# A three-helix minibinder along a *Rhizobium* target helix

We start with a 90-residue minibinder whose three helices lie against a helical stretch of its target, the insertion element ISR1 uncharacterized 10 kDa protein A3 from *Rhizobium* sp.

The starting design: SLRDELRQVVRINEFFLGLFRAAAANEPQVPPEAAEALTEGFIAGLRYARRVLRRLLRKLEEEGKPESEEAIRILRMLIRRIERQIRRLQ

The target: MKRSRFTEEQIIGILREQEAGVATAEVCRRHGVSSATFYKWKAKFGGLDVSEARRLKALEDENARLKRMLADAMLDNVALKDLLGKKW

The predicted pose of the binder on its target:
Amino acid sequence: MKRSRFTEEQIIGILREQEAGVATAEVCRRHGVSSATFYKWKAKFGGLDVSEARRLKALEDENARLKRMLADAMLDNVALKDLLGKKW
Amino acid sequence: SLRDELRQVVRINEFFLGLFRAAAANEPQVPPEAAEALTEGFIAGLRYARRVLRRLLRKLEEEGKPESEEAIRILRMLIRRIERQIRRLQ
Repeated sequence: MKRSRFTEEQIIGILREQEAGVATAEVCRRHGVSSATFYKWKAKFGGLDVSEARRLKALEDENARLKRMLADAMLDNVALKDLLGKKW
Repeated sequence: SLRDELRQVVRINEFFLGLFRAAAANEPQVPPEAAEALTEGFIAGLRYARRVLRRLLRKLEEEGKPESEEAIRILRMLIRRIERQIRRLQ
């Protein structure tokens, strides 16, 4: 699946085309993106330069990783305590 | 004893659970160097857990008691989960 196949640089460039006056529908047609995706990008990246967008992405990726580690620790905790309470 | 070591595995897991909860509650900004240290410590804890669980599994399998079957099932599941977590984090 190719969602998020655009780099932050490409996304910022696409947003800047629309800010420069190209109609939103034409920007979306040119780049093969839905208008929903375009407005999602604009809400998230509007006003950011490429460096800021890359930093935002990196922070989001690390947050997702942390949440996975939390979920794993929670599940393991339940099972480990169950084992500790058994006779063996 | 293995029971004491299992208690230690639980304590280590609870320590990291507390850290992960605190980090998750404080917005998605975790400094890279703190995240790396947290991950390395967590991997070390997982390796210790794996060692203790493997020893307990061998003990229960050798004893062959019917009442241990549920614990053996849980041990096998947990070891597989831990091995997967270590691979993912490395």

Every structure and binding effect here is computed, with nothing measured at the bench.

Binder helix 1 runs along the target from Trp88, in the tail, back to Leu66. Helix 2 adds hydrophobic contacts, and helix 3 brings Arg81, Gln85 and Arg88 to an acidic patch, the target's Asp72 and Asp76. Each trial makes its replacements in the running best.

## 1. S68Y

For S68Y, the predicted outcome is no change in affinity. Ser68, in binder helix 3, has no steady partner, while tyrosine reaches target Trp88. Binder Leu2 loses its contact with that same ring, so we may simply be trading one contact for another. We keep serine.

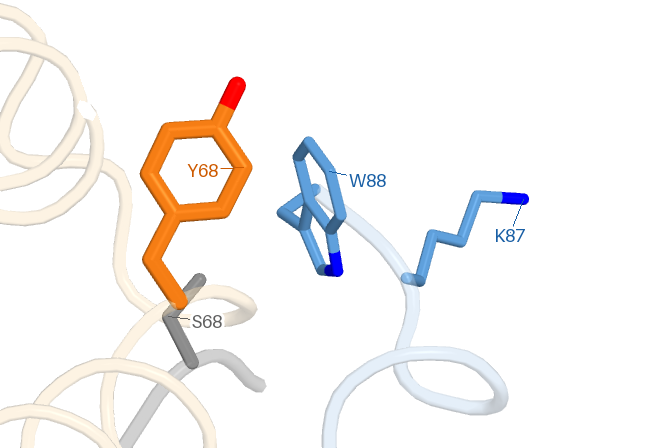
S68Y near target Lys87 and Trp88, with the old side chain gray, the new one orange and target residues blue. Here and below, any dashes link polar atoms that lie close in one sampled model; a bond that most other predictions lack is treated as absent in the text.

## 2. L2F+A71I

Against the running best, L2F+A71I is predicted to make a poorer binder. In helix 1, Phe2 meets target Trp88 as leucine does. In helix 3, Ile71 rests against target Leu83, Lys86 and Trp88, but binder Leu60 loses Trp88 and binder Ile74 loses Leu83. Perhaps the added bulk crowds this end, though we cannot blame either replacement alone. We drop both.

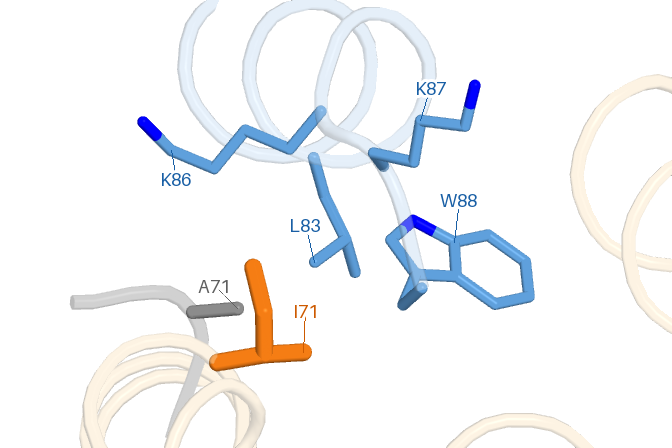
A71I with target Leu83, Lys86, Lys87 and Trp88.

## 3. T39V

Here we model T39V, and it appears to leave binding unaffected. Valine has threonine's shape without its hydroxyl, and at this helix 2 position both merely graze target Arg65. Thr39 stays.

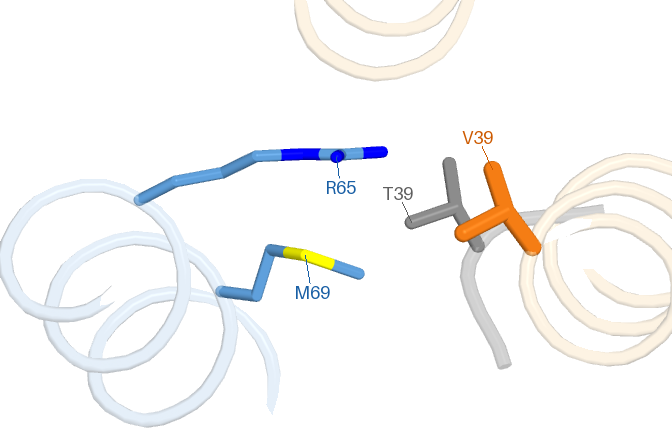
T39V with target Arg65 and Met69.

## 4. R7F

Were the binder to take on R7F, we would expect no change in binding. Either side chain leans from helix 1 onto target Leu84, which suggests that arginine's hydrocarbon stem already does what the ring can do. We keep Arg7.

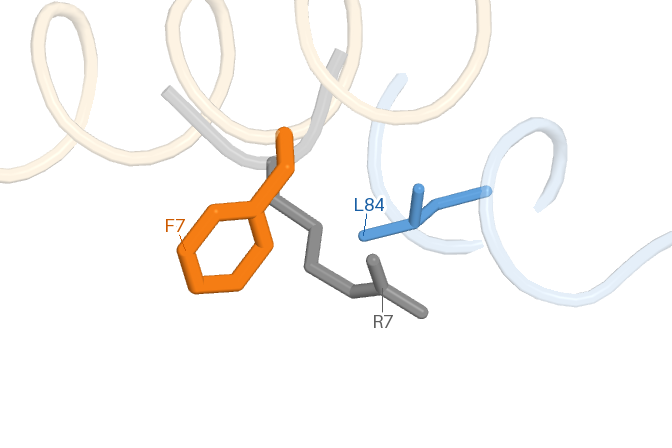
R7F beside target Leu84.

## 5. A24I

Swap in A24I and we end up with a stronger predicted binder. Ala24, late in helix 1, scarcely reaches target Leu66 and Leu70. Isoleucine settles against both, and against Lys67, while binder Glu27 gains a hydrogen bond to target Asn63. The likely explanation is that a larger hydrophobic side chain covers leucine surface that alanine leaves open. This becomes the running best.

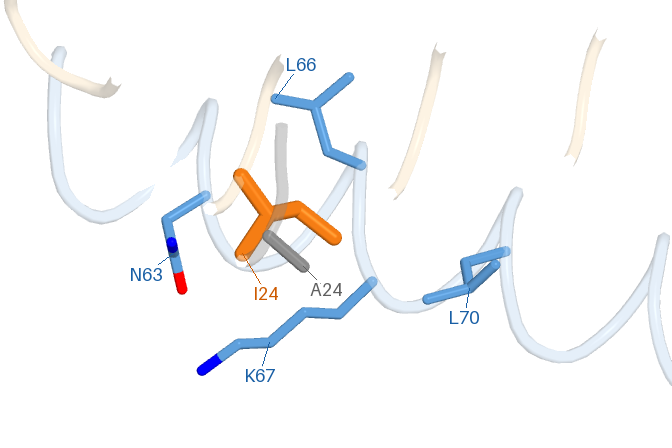
A24I with target Asn63, Leu66, Lys67 and Leu70.

## 6. Q85A

For Q85A, the prediction is a loss of affinity. Gln85, in helix 3, lies against target Asp72 and hydrogen-bonds to Asp76. Alanine hardly reaches the first and cannot bond to the second, so the cost probably comes from depriving a carboxylate of a partner. We keep glutamine.

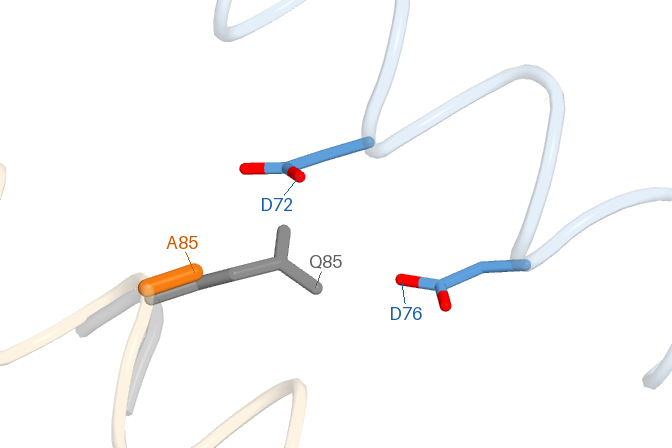
Q85A with target Asp72 and Asp76.

## 7. V10Q

Against the running best, V10Q is predicted to leave binding about the same. Glutamine preserves this helix 1 position's contacts with target Leu80, Lys81 and Leu84, and adds a hydrogen bond to Asn77. But notice that binder Asn13 loses its own bond to Asn77, which may cancel the benefit. Val10 stays.

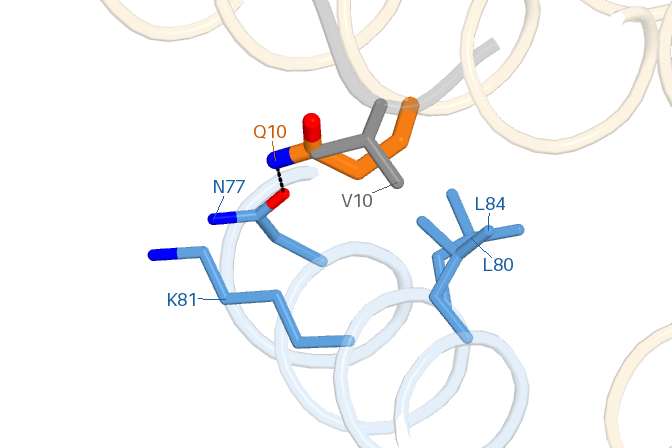
V10Q with target Asn77, Leu80, Lys81 and Leu84.

## 8. A23W

Now we model A23W, and it appears to impair binding. Ala23, in helix 1, already touches target Leu66, and tryptophan finds no further partner. Meanwhile binder Glu27 loses its close fit against target Asn63 and Leu66. The big ring plausibly disturbs its neighbors, and we keep alanine.

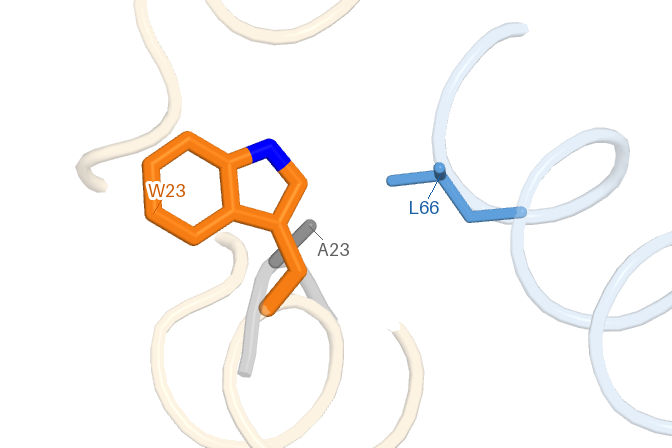
A23W beside target Leu66.

## 9. L17I

Were the binder to take on L17I, the predicted result would be a slight improvement in binding. Leu17, midway along helix 1, meets target Ala73, Met74 and Asn77. Isoleucine retains these and adds Leu70. The two side chains are the same size, so the small gain may come from where they branch. We carry Ile17 forward.

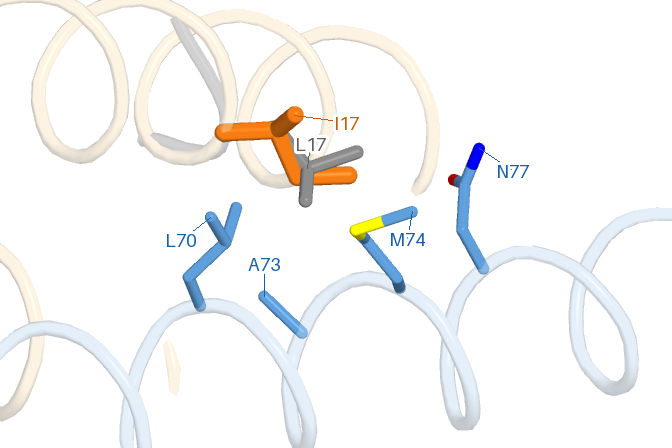
L17I with target Leu70, Ala73, Met74 and Asn77.

## 10. L2M+E14M

Swap in L2M+E14M, both in helix 1, and the design is predicted to bind much like the running best. Met2 engages target Trp88, which Leu2 now only brushes. Met14 gives up glutamate's hydrogen bond to target Asn77 and its salt bridge with Lys81. A gain may offset a loss, or neither may matter much. We adopt neither.

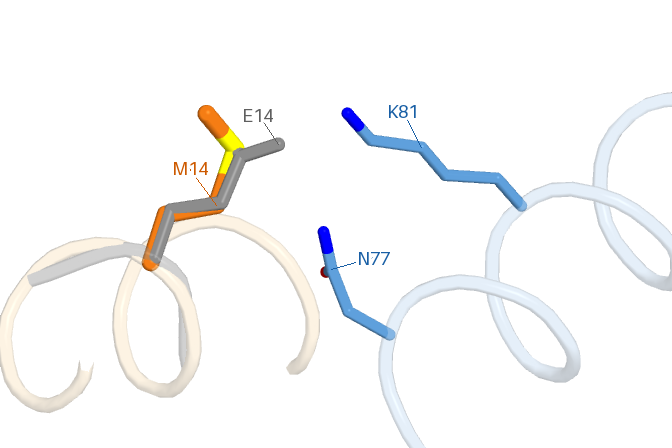
E14M with target Asn77 and Lys81.

## 11. F42Y

For F42Y, the computed affinity is essentially unchanged. Phe42, in helix 2, sits against target Met69 and Ala73, and the more polar tyrosine only skims them. Binder Phe20 picks up contact with Ala73, possibly compensating. Phe42 stays.

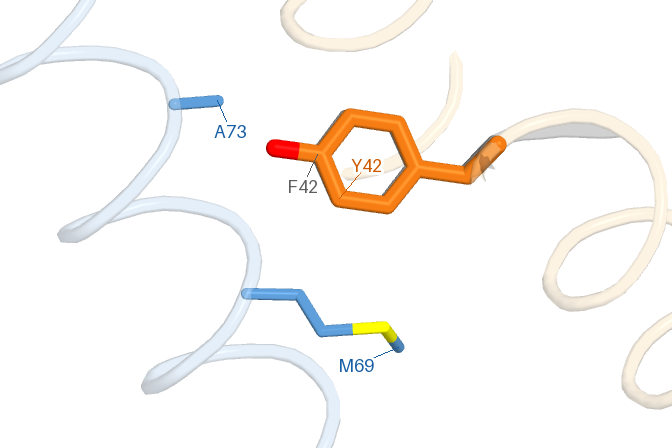
F42Y with target Met69 and Ala73.

## 12. I17R+F42Y

Against the running best, I17R+F42Y is predicted to make an equivalent binder. Arg17 loses target Leu70 and Ala73, but keeps Met74 and hydrogen-bonds to Asn77. Tyr42 again sits loosely. Since F42Y alone is neutral, arginine seems tolerated too, perhaps because its bond makes up for lost hydrophobic contact. The running best stands.

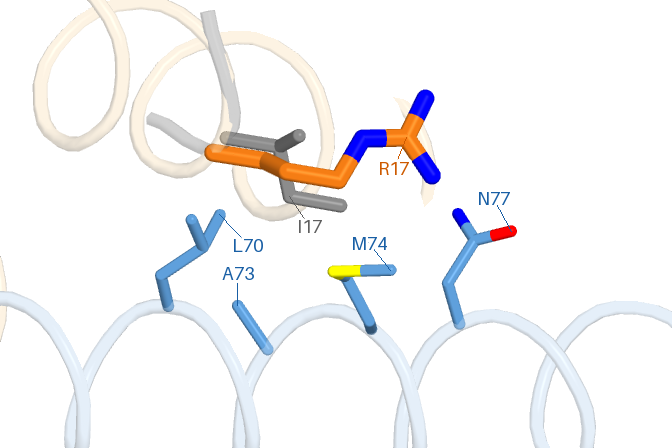
I17R with target Leu70, Ala73, Met74 and Asn77.

## 13. T39V

We model T39V again, now alongside Ile17 and Ile24, and binding appears unaffected. This time Thr39 has a hydrogen bond to target Arg65. Valine gives that up and touches target Met69, while binder Glu36 forms a salt bridge with Arg65. That looks like an even exchange, and we keep threonine.

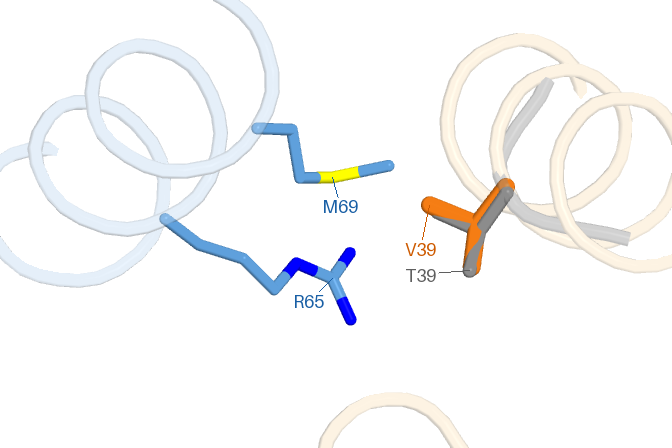
T39V with target Arg65 and Met69.

## 14. E27L+A35L

Were the binder to take on E27L+A35L, we would expect slightly better binding. Near the end of helix 1, Leu27 forfeits glutamate's hydrogen bonds to target Asn63, but stays against Glu62, Asn63 and Leu66 and adds Leu59. In helix 2, Leu35 fits against target Glu62 and Leu66, where alanine makes little contact.

Covering more leucine surface could help, as could removing a negative charge beside target Glu62. We cannot split the credit, and both replacements go forward.

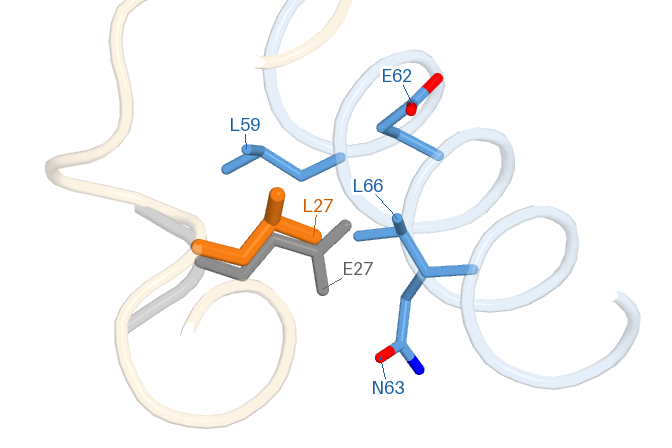
E27L with target Leu59, Glu62, Asn63 and Leu66.

## 15. V10I+F20I

Swap in V10I+F20I and predicted binding ends up level with the running best. Ile10 meets the same target residues as valine: Leu80, Lys81 and Leu84. Further along helix 1, Ile20 keeps phenylalanine's contacts with target Met69 and Leu70 and adds Leu66. Both positions remain hydrophobic, which may be enough. Neither replacement is kept.

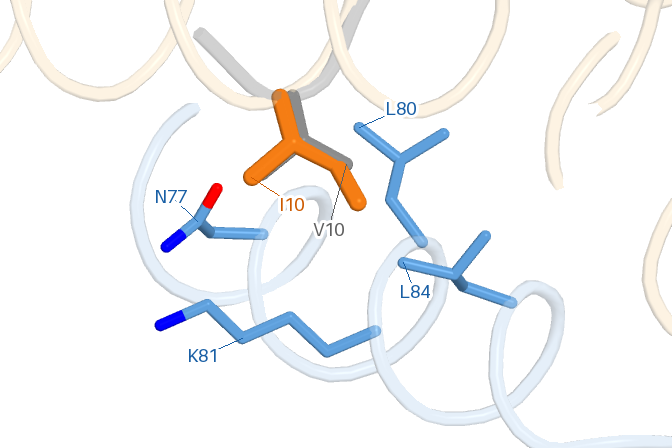
V10I with target Asn77, Leu80, Lys81 and Leu84.

## 16. V9A

For V9A, the predicted outcome is no change in affinity. Shortening this helix 1 side chain nearly removes its contact with target Leu80, and binder Asn13 and Glu14 lose their hydrogen bonds to target Asn77. A few contacts appear elsewhere, but they do not clearly explain the tolerance. Val9 stays.

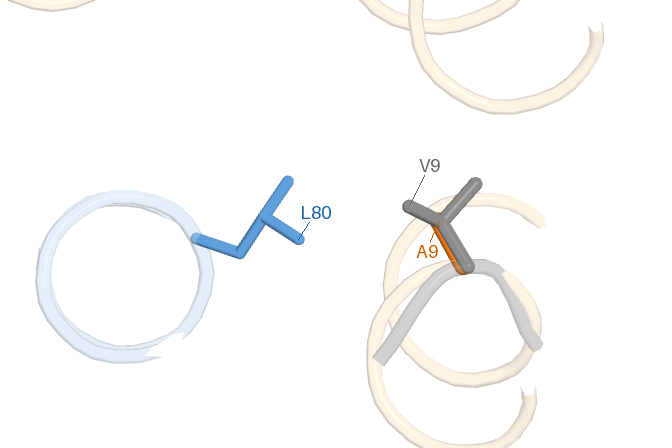
V9A beside target Leu80.

## What this target wants

The best design overall carries L17I+A24I+E27L+A35L. It is predicted to bind far better than the start, and its interface is modeled with confidence.

Its sequence: SLRDELRQVVRINEFFIGLFRAAIANLPQVPPEALEALTEGFIAGLRYARRVLRRLLRKLEEEGKPESEEAIRILRMLIRRIERQIRRLQ

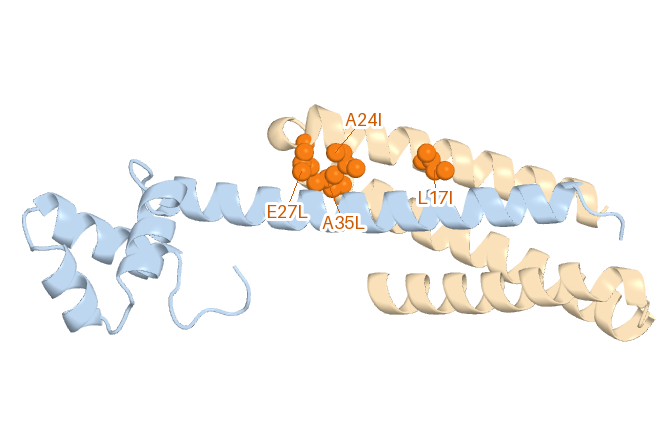
The whole final complex, with the target pale blue, the binder pale orange and the side chains of L17I+A24I+E27L+A35L as orange spheres.

So what do the predictions favor? Chiefly, medium-sized hydrophobic side chains over target Leu59, Leu66 and Leu70. Binder Ile24 gives the clearest gain, with slight ones from Ile17 and from Leu27 and Leu35 as a pair. At target Asp72 and Asp76 they favor polar partners: keep binder Gln85, flanked by Arg81 and Arg88, whose salt bridges appear in the model although neither residue is varied here.

Toward the target's tail, binder Leu6 and Val10 help cover Leu80, Leu83, Leu84 and Trp88, and none of the replacements tried in that region improves predicted binding. Binder positions 7, 9, 10, 39 and 42 tolerate the alternatives we have seen.

The predictions argue against tryptophan at position 23, alanine at 85, and the bulky pairing of Phe2 with Ile71. They favor adding hydrophobic surface where a side chain falls short of the target's leucines, provided its neighbors keep their fit.